# Substitutions in a minibinder against a calcineurin-like phosphoesterase domain

The target is a calcineurin-like phosphoesterase domain-containing protein from Thelohanellus kitauei, and the sequence here may cover just one domain. Its site combines a largely hydrophobic set of strands with adjoining loops that carry polar groups.

Target sequence: MKFFDFILLFLMIKTYINIRVNVSFDYLNVIVLGDFGLPEDSLGIKMDVVKSIKKKHKKNPFNLGLMLGDNVYPHGVRTEDHNMLFQRFTHSFPSKAFKFRFLAVLGNHDYEGDPKSQIQYHFEVDQRFYMPYRYYFYGIVPN

Starting 74-residue minibinder: MRIEGAARLGLYTDPDDRSRAVVGLLRLPTGELRELRYDSANPARFTDRHLATVPLEEAERIFDEAVERARRRA

The two are predicted to dock like this:
């Protein structure tokens, strides 16, 4: 039987990333979304909202999105089931039309699933769904 | 040295809220602090609240403390 002694040194870990985002305006034009986490094909209202956002984006482009949860309703993402965020985010906001990041945060229903798999989605599937950690900083620097 | 025109967003689930309301804390380079809050249990859903306008150094301290508190409680 092997015995492992861990000496926990004081570790000042800040779980944040400073990210620079180039902006082309004197102001930051941000789209803020909440509770968008239903599949596209089960929401007549979601498609109308997406159409409205696309029209506004063409007229006065957004630089950044905020997705303030829930990202996957009603019980978050099943472990490594990337189709769930694809159907709820990537398909609804295709990269051809929306070339900016959406800064995502976990909502209450997202914690009923697997938050780690949402972080994986950012790194492995669609980097525009920005979730490097469960909580983070994001820096915005003029061009 | 500060980067002129820089802004910061802190993004977290509120550790003190049983509904786990989601917070976007915005610190502008002017020293303005704003709070964007989404809570599906709140009839208004979204709130956008001016918290303060203070010297940038103080705004940065307040910003860092808020996000660190969320990190500790997560």
């Amino acid at each position: 039987m092997k015995f492992f002694d861990f000496i926990l040194l004081f570790l000042m870990i800040k779980t944040y990333i400073n990210i620079r985002v180039n902006v082309s305006f004197d102001y930051l034009n941000v789209i803020v979304l909440g509770d968008f986490g239903l599949p596209e094909d089960s929401l007549g209202i979601k498609m109308d909202v997406v159409k409205s956002i696309k029209k506004k984006h063409k007229k006065n482009p957004f630089n950044l999105g905020l997705m303030l949860g829930d990202n996957v309703y009603p019980h978050g993402v099943r472990t490594e089931d990337h189709n769930m965020l694809f159907q709820r985010f990537t398909h609804s906001f295709p990269s051809k039309a929306f070339k900016f990041r959406f800064l995502a945060v976990l909502g209450n229903h997202d914690y009923e699933g697997d938050p780690k798999s949402q972080i994986q989605y950012h790194f492995e599937v669609d980097q525009r769904f920005y979730m490097p950690y469960r909580y983070y900083f994001y820096g915005i620097v003029p061009n | 040295m500060r980067i002129e025109g820089a802004a910061r967003l802190g993004l977290y689930t509120d550790p003190d809220d049983r509904s786990r309301a989601v917070v976007g804390l915005l610190r502008l380079p002017t020293g303005e602090l704003r709070e964007l809050r989404y809570d599906s249990a709140n009839p208004a859903r979204f709130t956008d609240r001016h918290l303060a306008t203070v010297p940038l150094e103080e705004a940065e301290r307040i910003f860092d403390e808020a996000v660190e508190r969320a990190r500790r409680r997560a």

All structures and binding outcomes below come from computation, and none has been measured. Each variant is built on and compared with the template, meaning the best design so far.

Initially, the binder's first strand pairs with a target strand through backbone hydrogen bonds to target Y136, Y138 and I140. The binder's helix rests on target Y135 and F137, and its second and third strands meet target L68.

## The first and second strands

The double substitution L9I/Y12F ranks far worse than the starting design. In the template, binder L9 touches target L66 and bonds through its backbone to target Y138, while binder Y12 only grazes target V105 and Y135. The variant cannot be placed reliably on the target. Isoleucine branches closer to the backbone and phenylalanine lacks the hydroxyl, but their effects cannot be separated here.

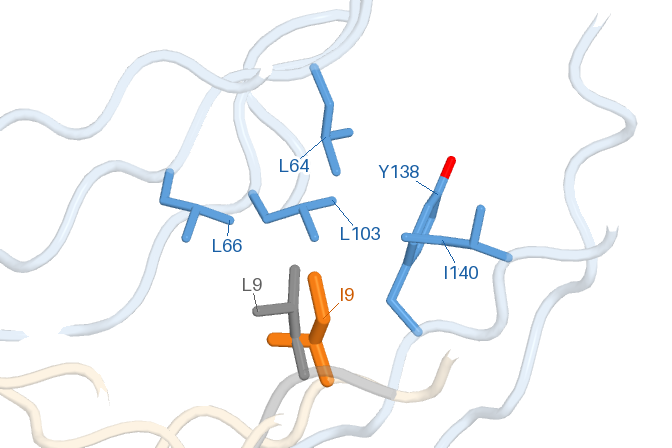
Binder L9I near target L66, Y138 and I140, with the old side chain gray, the new one orange and target residues blue. Dashes in these pictures mark polar contacts in a single prediction; the text counts only contacts that most of the models share.

For V22L, on the second strand, the predicted effect is negative. Binder V22 sits against target L68 and V105, whereas the leucine variant has no dependable placement. Leucine is also hydrophobic, so its extra length or weaker preference for strands may be responsible.

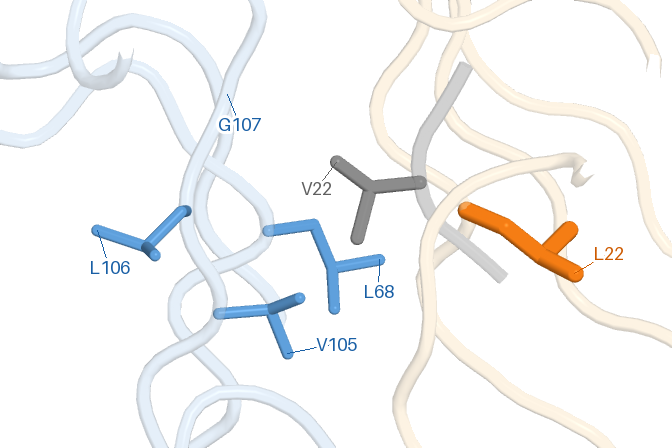
V22L, laid onto the template's pose, beside target L68 and V105.

V22E also comes out behind in the prediction. The valine's contact with target L68 and V105 again gives way to an uncertain pose, and burying a charge there would probably be costly. Together, these variants suggest that this template favors a compact, beta-branched side chain at binder position 22.

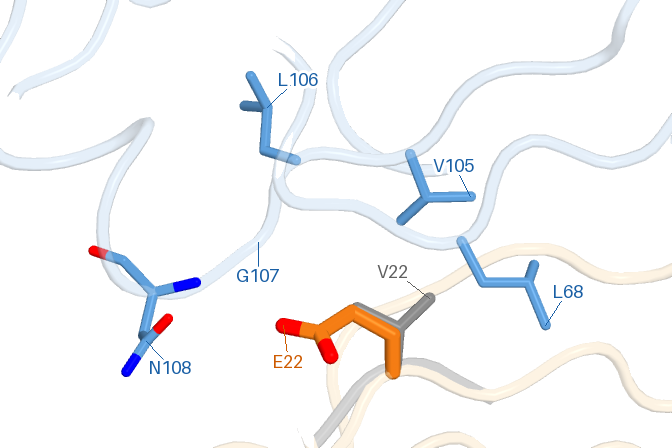
V22E, laid onto the template's pose, near target L68, V105 and N108.

## The helix, C terminus and third strand

R71L is predicted to be harmless, ranking about level with the template, and is not carried forward. Both side chains at this helix position lean on target Y135, suggesting that arginine makes the contact through its hydrocarbon stem and does not need its charge.

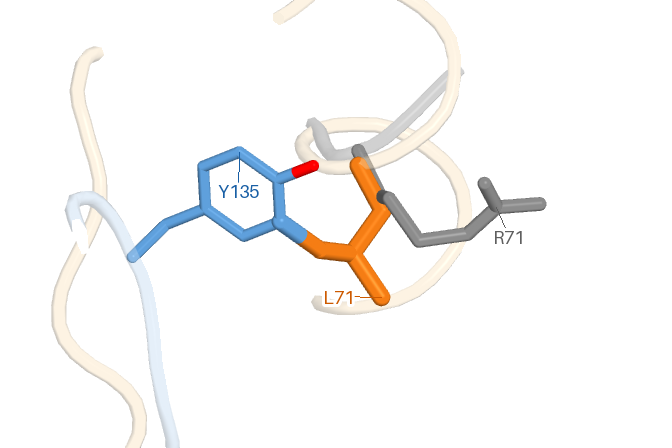
R71L beside target Y135, with the old binder laid onto the new pose.

A74G leaves the ranking essentially unchanged and is not retained. The binder's terminal alanine touches target Y135, while glycine instead makes a backbone hydrogen bond to target R134. Binder V67 also loses contact with target F137, and these changes may roughly cancel.

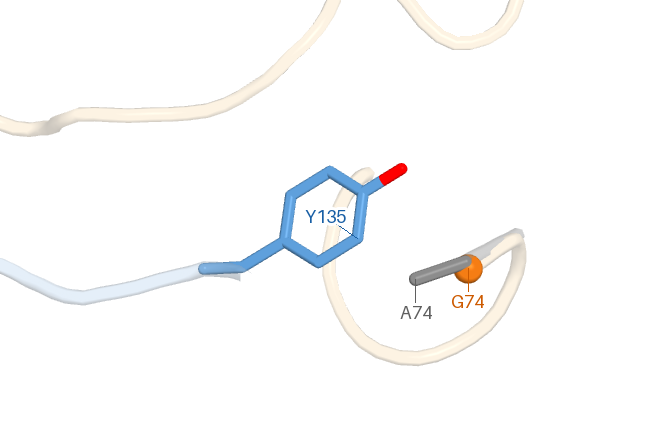
A74G near target Y135, with the old binder laid onto the new pose.

Y38Q brings a large predicted loss. From the third strand, binder Y38 lies against target G34, D35 and L68 and hydrogen bonds to that aspartate. With glutamine, no reliable complex emerges. Its amide can form hydrogen bonds, but probably cannot replace the ring's broad surface and rigid reach.

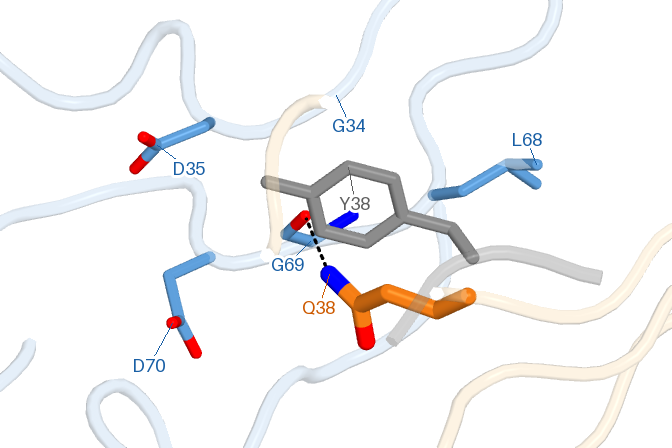
Y38Q among target G34, D35 and L68.

V67M is predicted to be helpful and becomes the template. Valine at this helix position touches target F137, whereas methionine touches target Y136. A longer, flexible side chain may settle more easily against this aromatic stretch, where sulfur is a suitable partner for a ring.

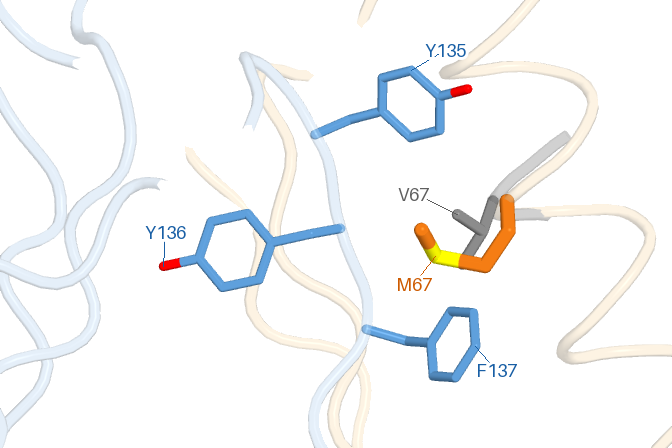
V67M beside target Y135, Y136 and F137, with the old binder laid onto the new pose.

## The first strand and the target's aromatic stretch

Y12F alone ranks far worse than the new template. Binder Y12 makes only glancing contact with target V105 and Y135, yet removing its hydroxyl leaves the pose uncertain. The contacts do not explain this. Y12F could therefore account for the earlier L9I/Y12F loss, leaving the effect of L9I unresolved.

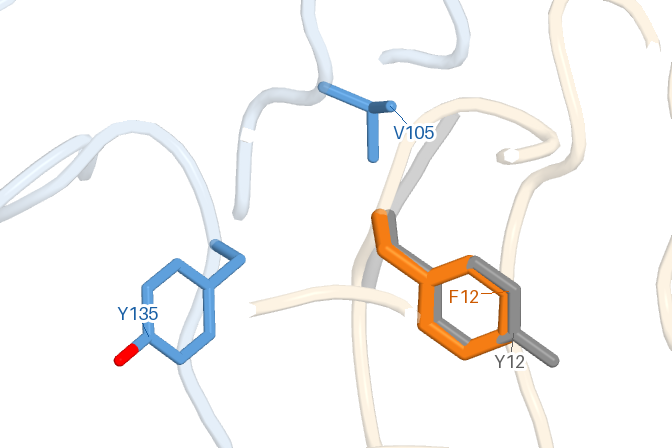
Y12F near target V105 and Y135.

A6L is predicted to be harmful. Binder A6, on the first strand, skims target I140, V141 and P142. Leucine sits more fully against target G139, I140 and V141, but binder R20 loses contact with target Y111. Added bulk here may disturb the fit elsewhere.

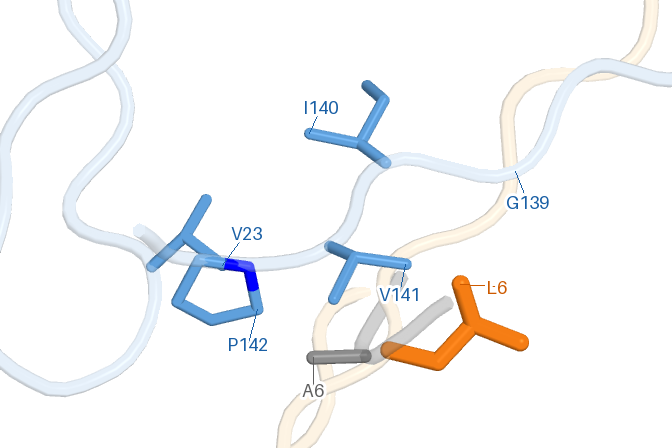
A6L beside target G139, I140, V141 and P142.

A41D/M67F gives a large predicted gain, and both substitutions enter the template. In a binder loop, A41 has no lasting target contact, while D41 hydrogen bonds to target N108. On the binder helix, F67 spans target Y135, Y136 and F137, where methionine reached only Y136. A carboxylate suits the asparagine amide and a phenyl ring suits the aromatic patch, but neither substitution can be credited alone.

The pose also shifts. Binder M1 gains a backbone hydrogen bond with target V30 and nestles against target V30 and V32. Meanwhile, binder L9 leaves target L66, and binder R20 leaves target N108 and Y111.

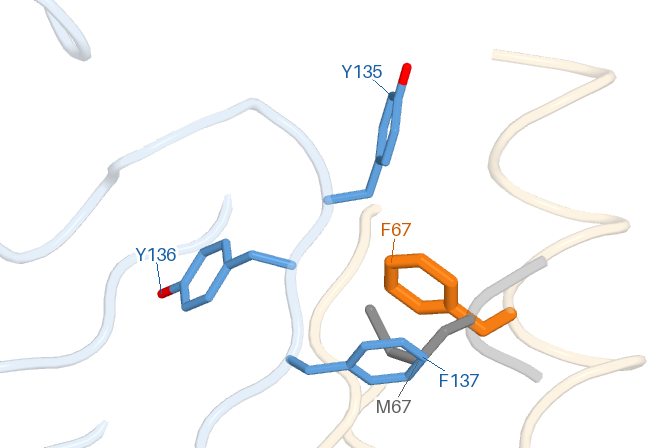
M67F beside target Y135, Y136 and F137.

Y12F, repeated on this template, has a neutral predicted effect and is not kept. Binder Y12 now rests on target Y135, and phenylalanine does the same. The ring appears sufficient in this setting, so the cost of a substitution can depend strongly on the design that receives it.

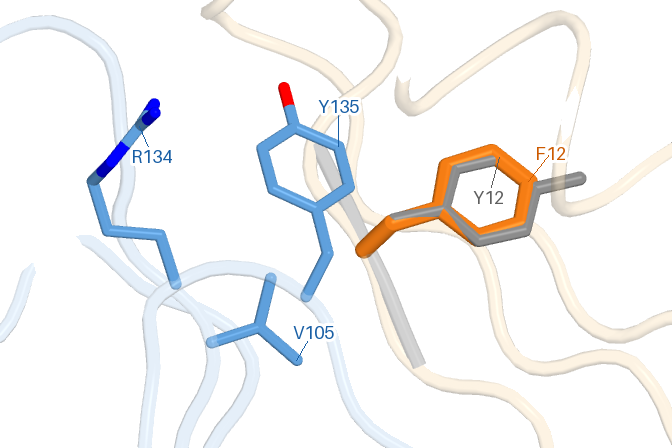
Y12F near target V105, R134 and Y135, with the old binder laid onto the new pose.

## The supporting fold and its contacts with the aromatic stretch

E57A ranks about the same as the template, which stays in place. Neither side chain at this helix position engages the target steadily. Binder I3 gains a contact with target L28, without evident benefit.

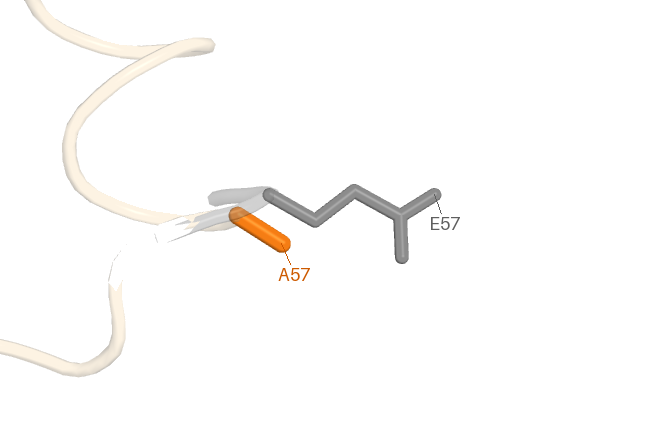
E57A, with no target residue close enough to be drawn.

G10A/E57A comes out far behind in the prediction. Binder position 10, on the first strand, only brushes target Y136 and F137 before and after, and position 57 remains out of contact. The binder moves, and its M1 leaves target V30 and V32, while its A6, R20 and V22 meet target V141, N108 and L68, respectively. Because E57A alone is neutral, G10A is the likely cause, perhaps because the added methyl crowds the binder's own fold.

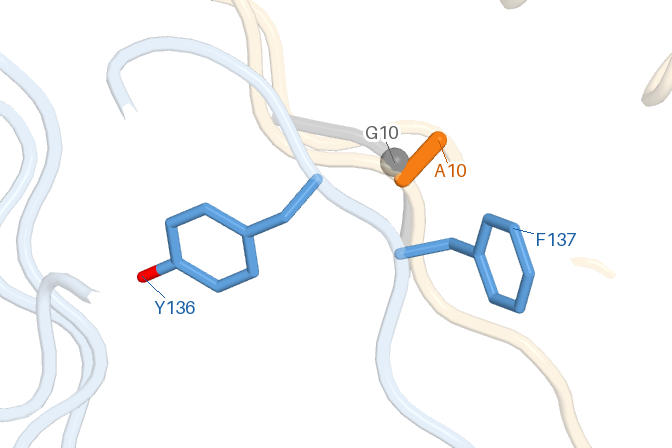
G10A near target Y136 and F137, with the old binder laid onto the new pose.

The predicted effect of H50P is strongly negative. Neither residue at this fourth-strand position holds a target contact, but proline restricts the backbone and lacks an amide hydrogen, so it may distort the binder's sheet. In the altered pose, binder M1 loses target V30 and V32, binder L9 meets target L66, and binder V22 meets target L68 and V105.

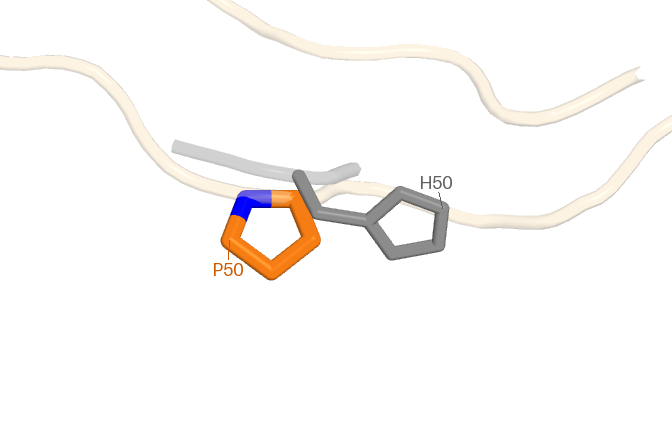
H50P, with the old binder laid onto the new pose and no target residue near enough to draw.

F63L/A74Q produces a large predicted loss. Binder position 63 still touches target F137, and binder position 74 still touches target Y135. However, the pose changes: binder M1 trades target V30 and V32 for V141, and binder F46 reaches target I17. Either the missing ring on the helix or the larger polar terminus could be responsible.

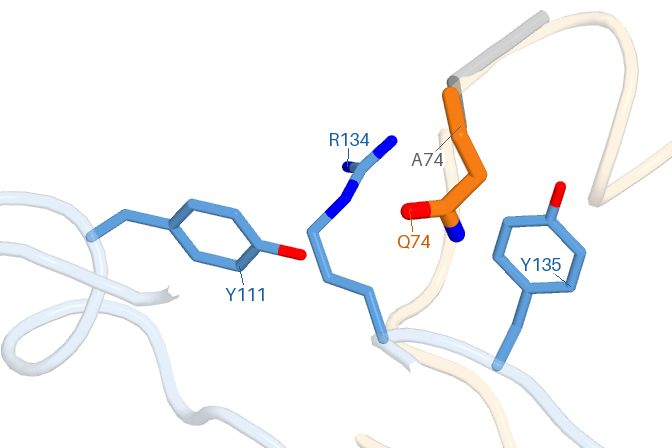
A74Q near target Y111, R134 and Y135, with the old binder laid onto the new pose.

## The binder's loops

V54G comes out ahead in the prediction and is carried forward. Neither valine nor glycine has a persistent target contact here, so the effect is probably indirect, perhaps through greater loop freedom. Binder L9 gains contact with target Y138, and binder F46 with target I17. Binder M1 releases target V30 and V32, which suggests that losing these contacts does not by itself explain the preceding losses.

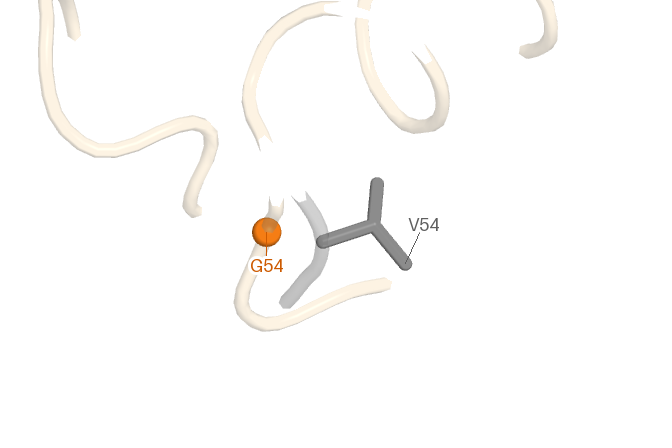
V54G, with the old binder laid onto the new pose and no target residue near enough to draw.

S19K makes little predicted difference and is not adopted. Serine and lysine both lie against target N108. The pose shifts, bringing binder A6 onto target P142 and breaking the hydrogen bonds from binder S40 to target D70 and from binder D41 to target N108. Those bonds thus appear dispensable or replaceable in this variant.

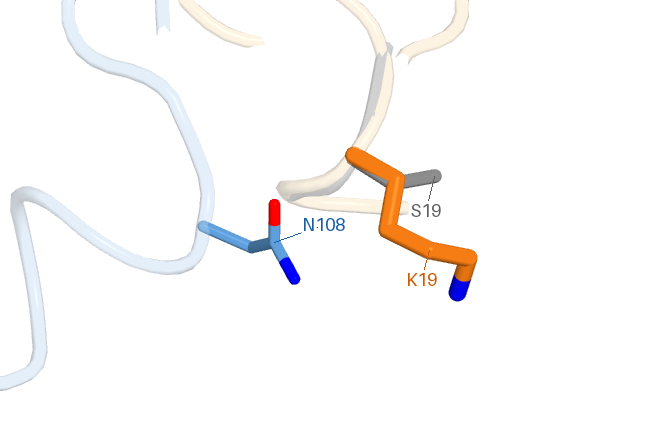
S19K beside target N108, with the old binder laid onto the new pose.

## The whole interface

The best design carries A41D/V54G/V67F relative to the start. It ranks far better than the starting design, and its interface is predicted with confidence.

Final sequence: MRIEGAARLGLYTDPDDRSRAVVGLLRLPTGELRELRYDSDNPARFTDRHLATGPLEEAERIFDEAFERARRRA

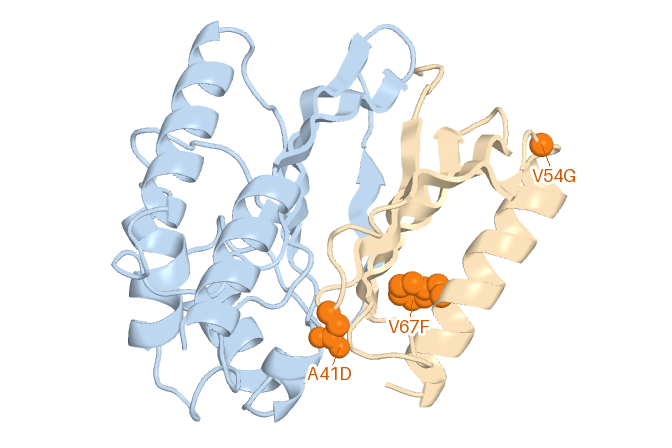
The final complex, with the target pale blue, the binder pale orange and side chains that differ from the start as orange spheres.

The predictions favor a binder that pairs its A7, L9 and L11 backbone with target I140, Y138 and Y136 and lays nonpolar side chains along that strand. Binder F63 and F67, supported by Y12 and R71, cover the target's Y135 to F137 stretch. Position 67 appears to prefer a large hydrophobic residue, although the phenylalanine gain comes together with A41D, and position 71 accepts leucine. Tyrosine is favored at binder position 38, against target G34, D35 and L68. Polar binder S40 and D41 suit the target's D70 and N108 region, though they may not be essential.

Within the binder, the predictions favor glycine at positions 10 and 54, and tyrosine is the safer choice at 12. They argue against leucine at 6, glutamine at 38, proline at 50 and the F63L/A74Q pair. Leucine and glutamate at 22 are also disfavored on the starting design, although in the final complex it is binder A21 that meets target L68 and V105.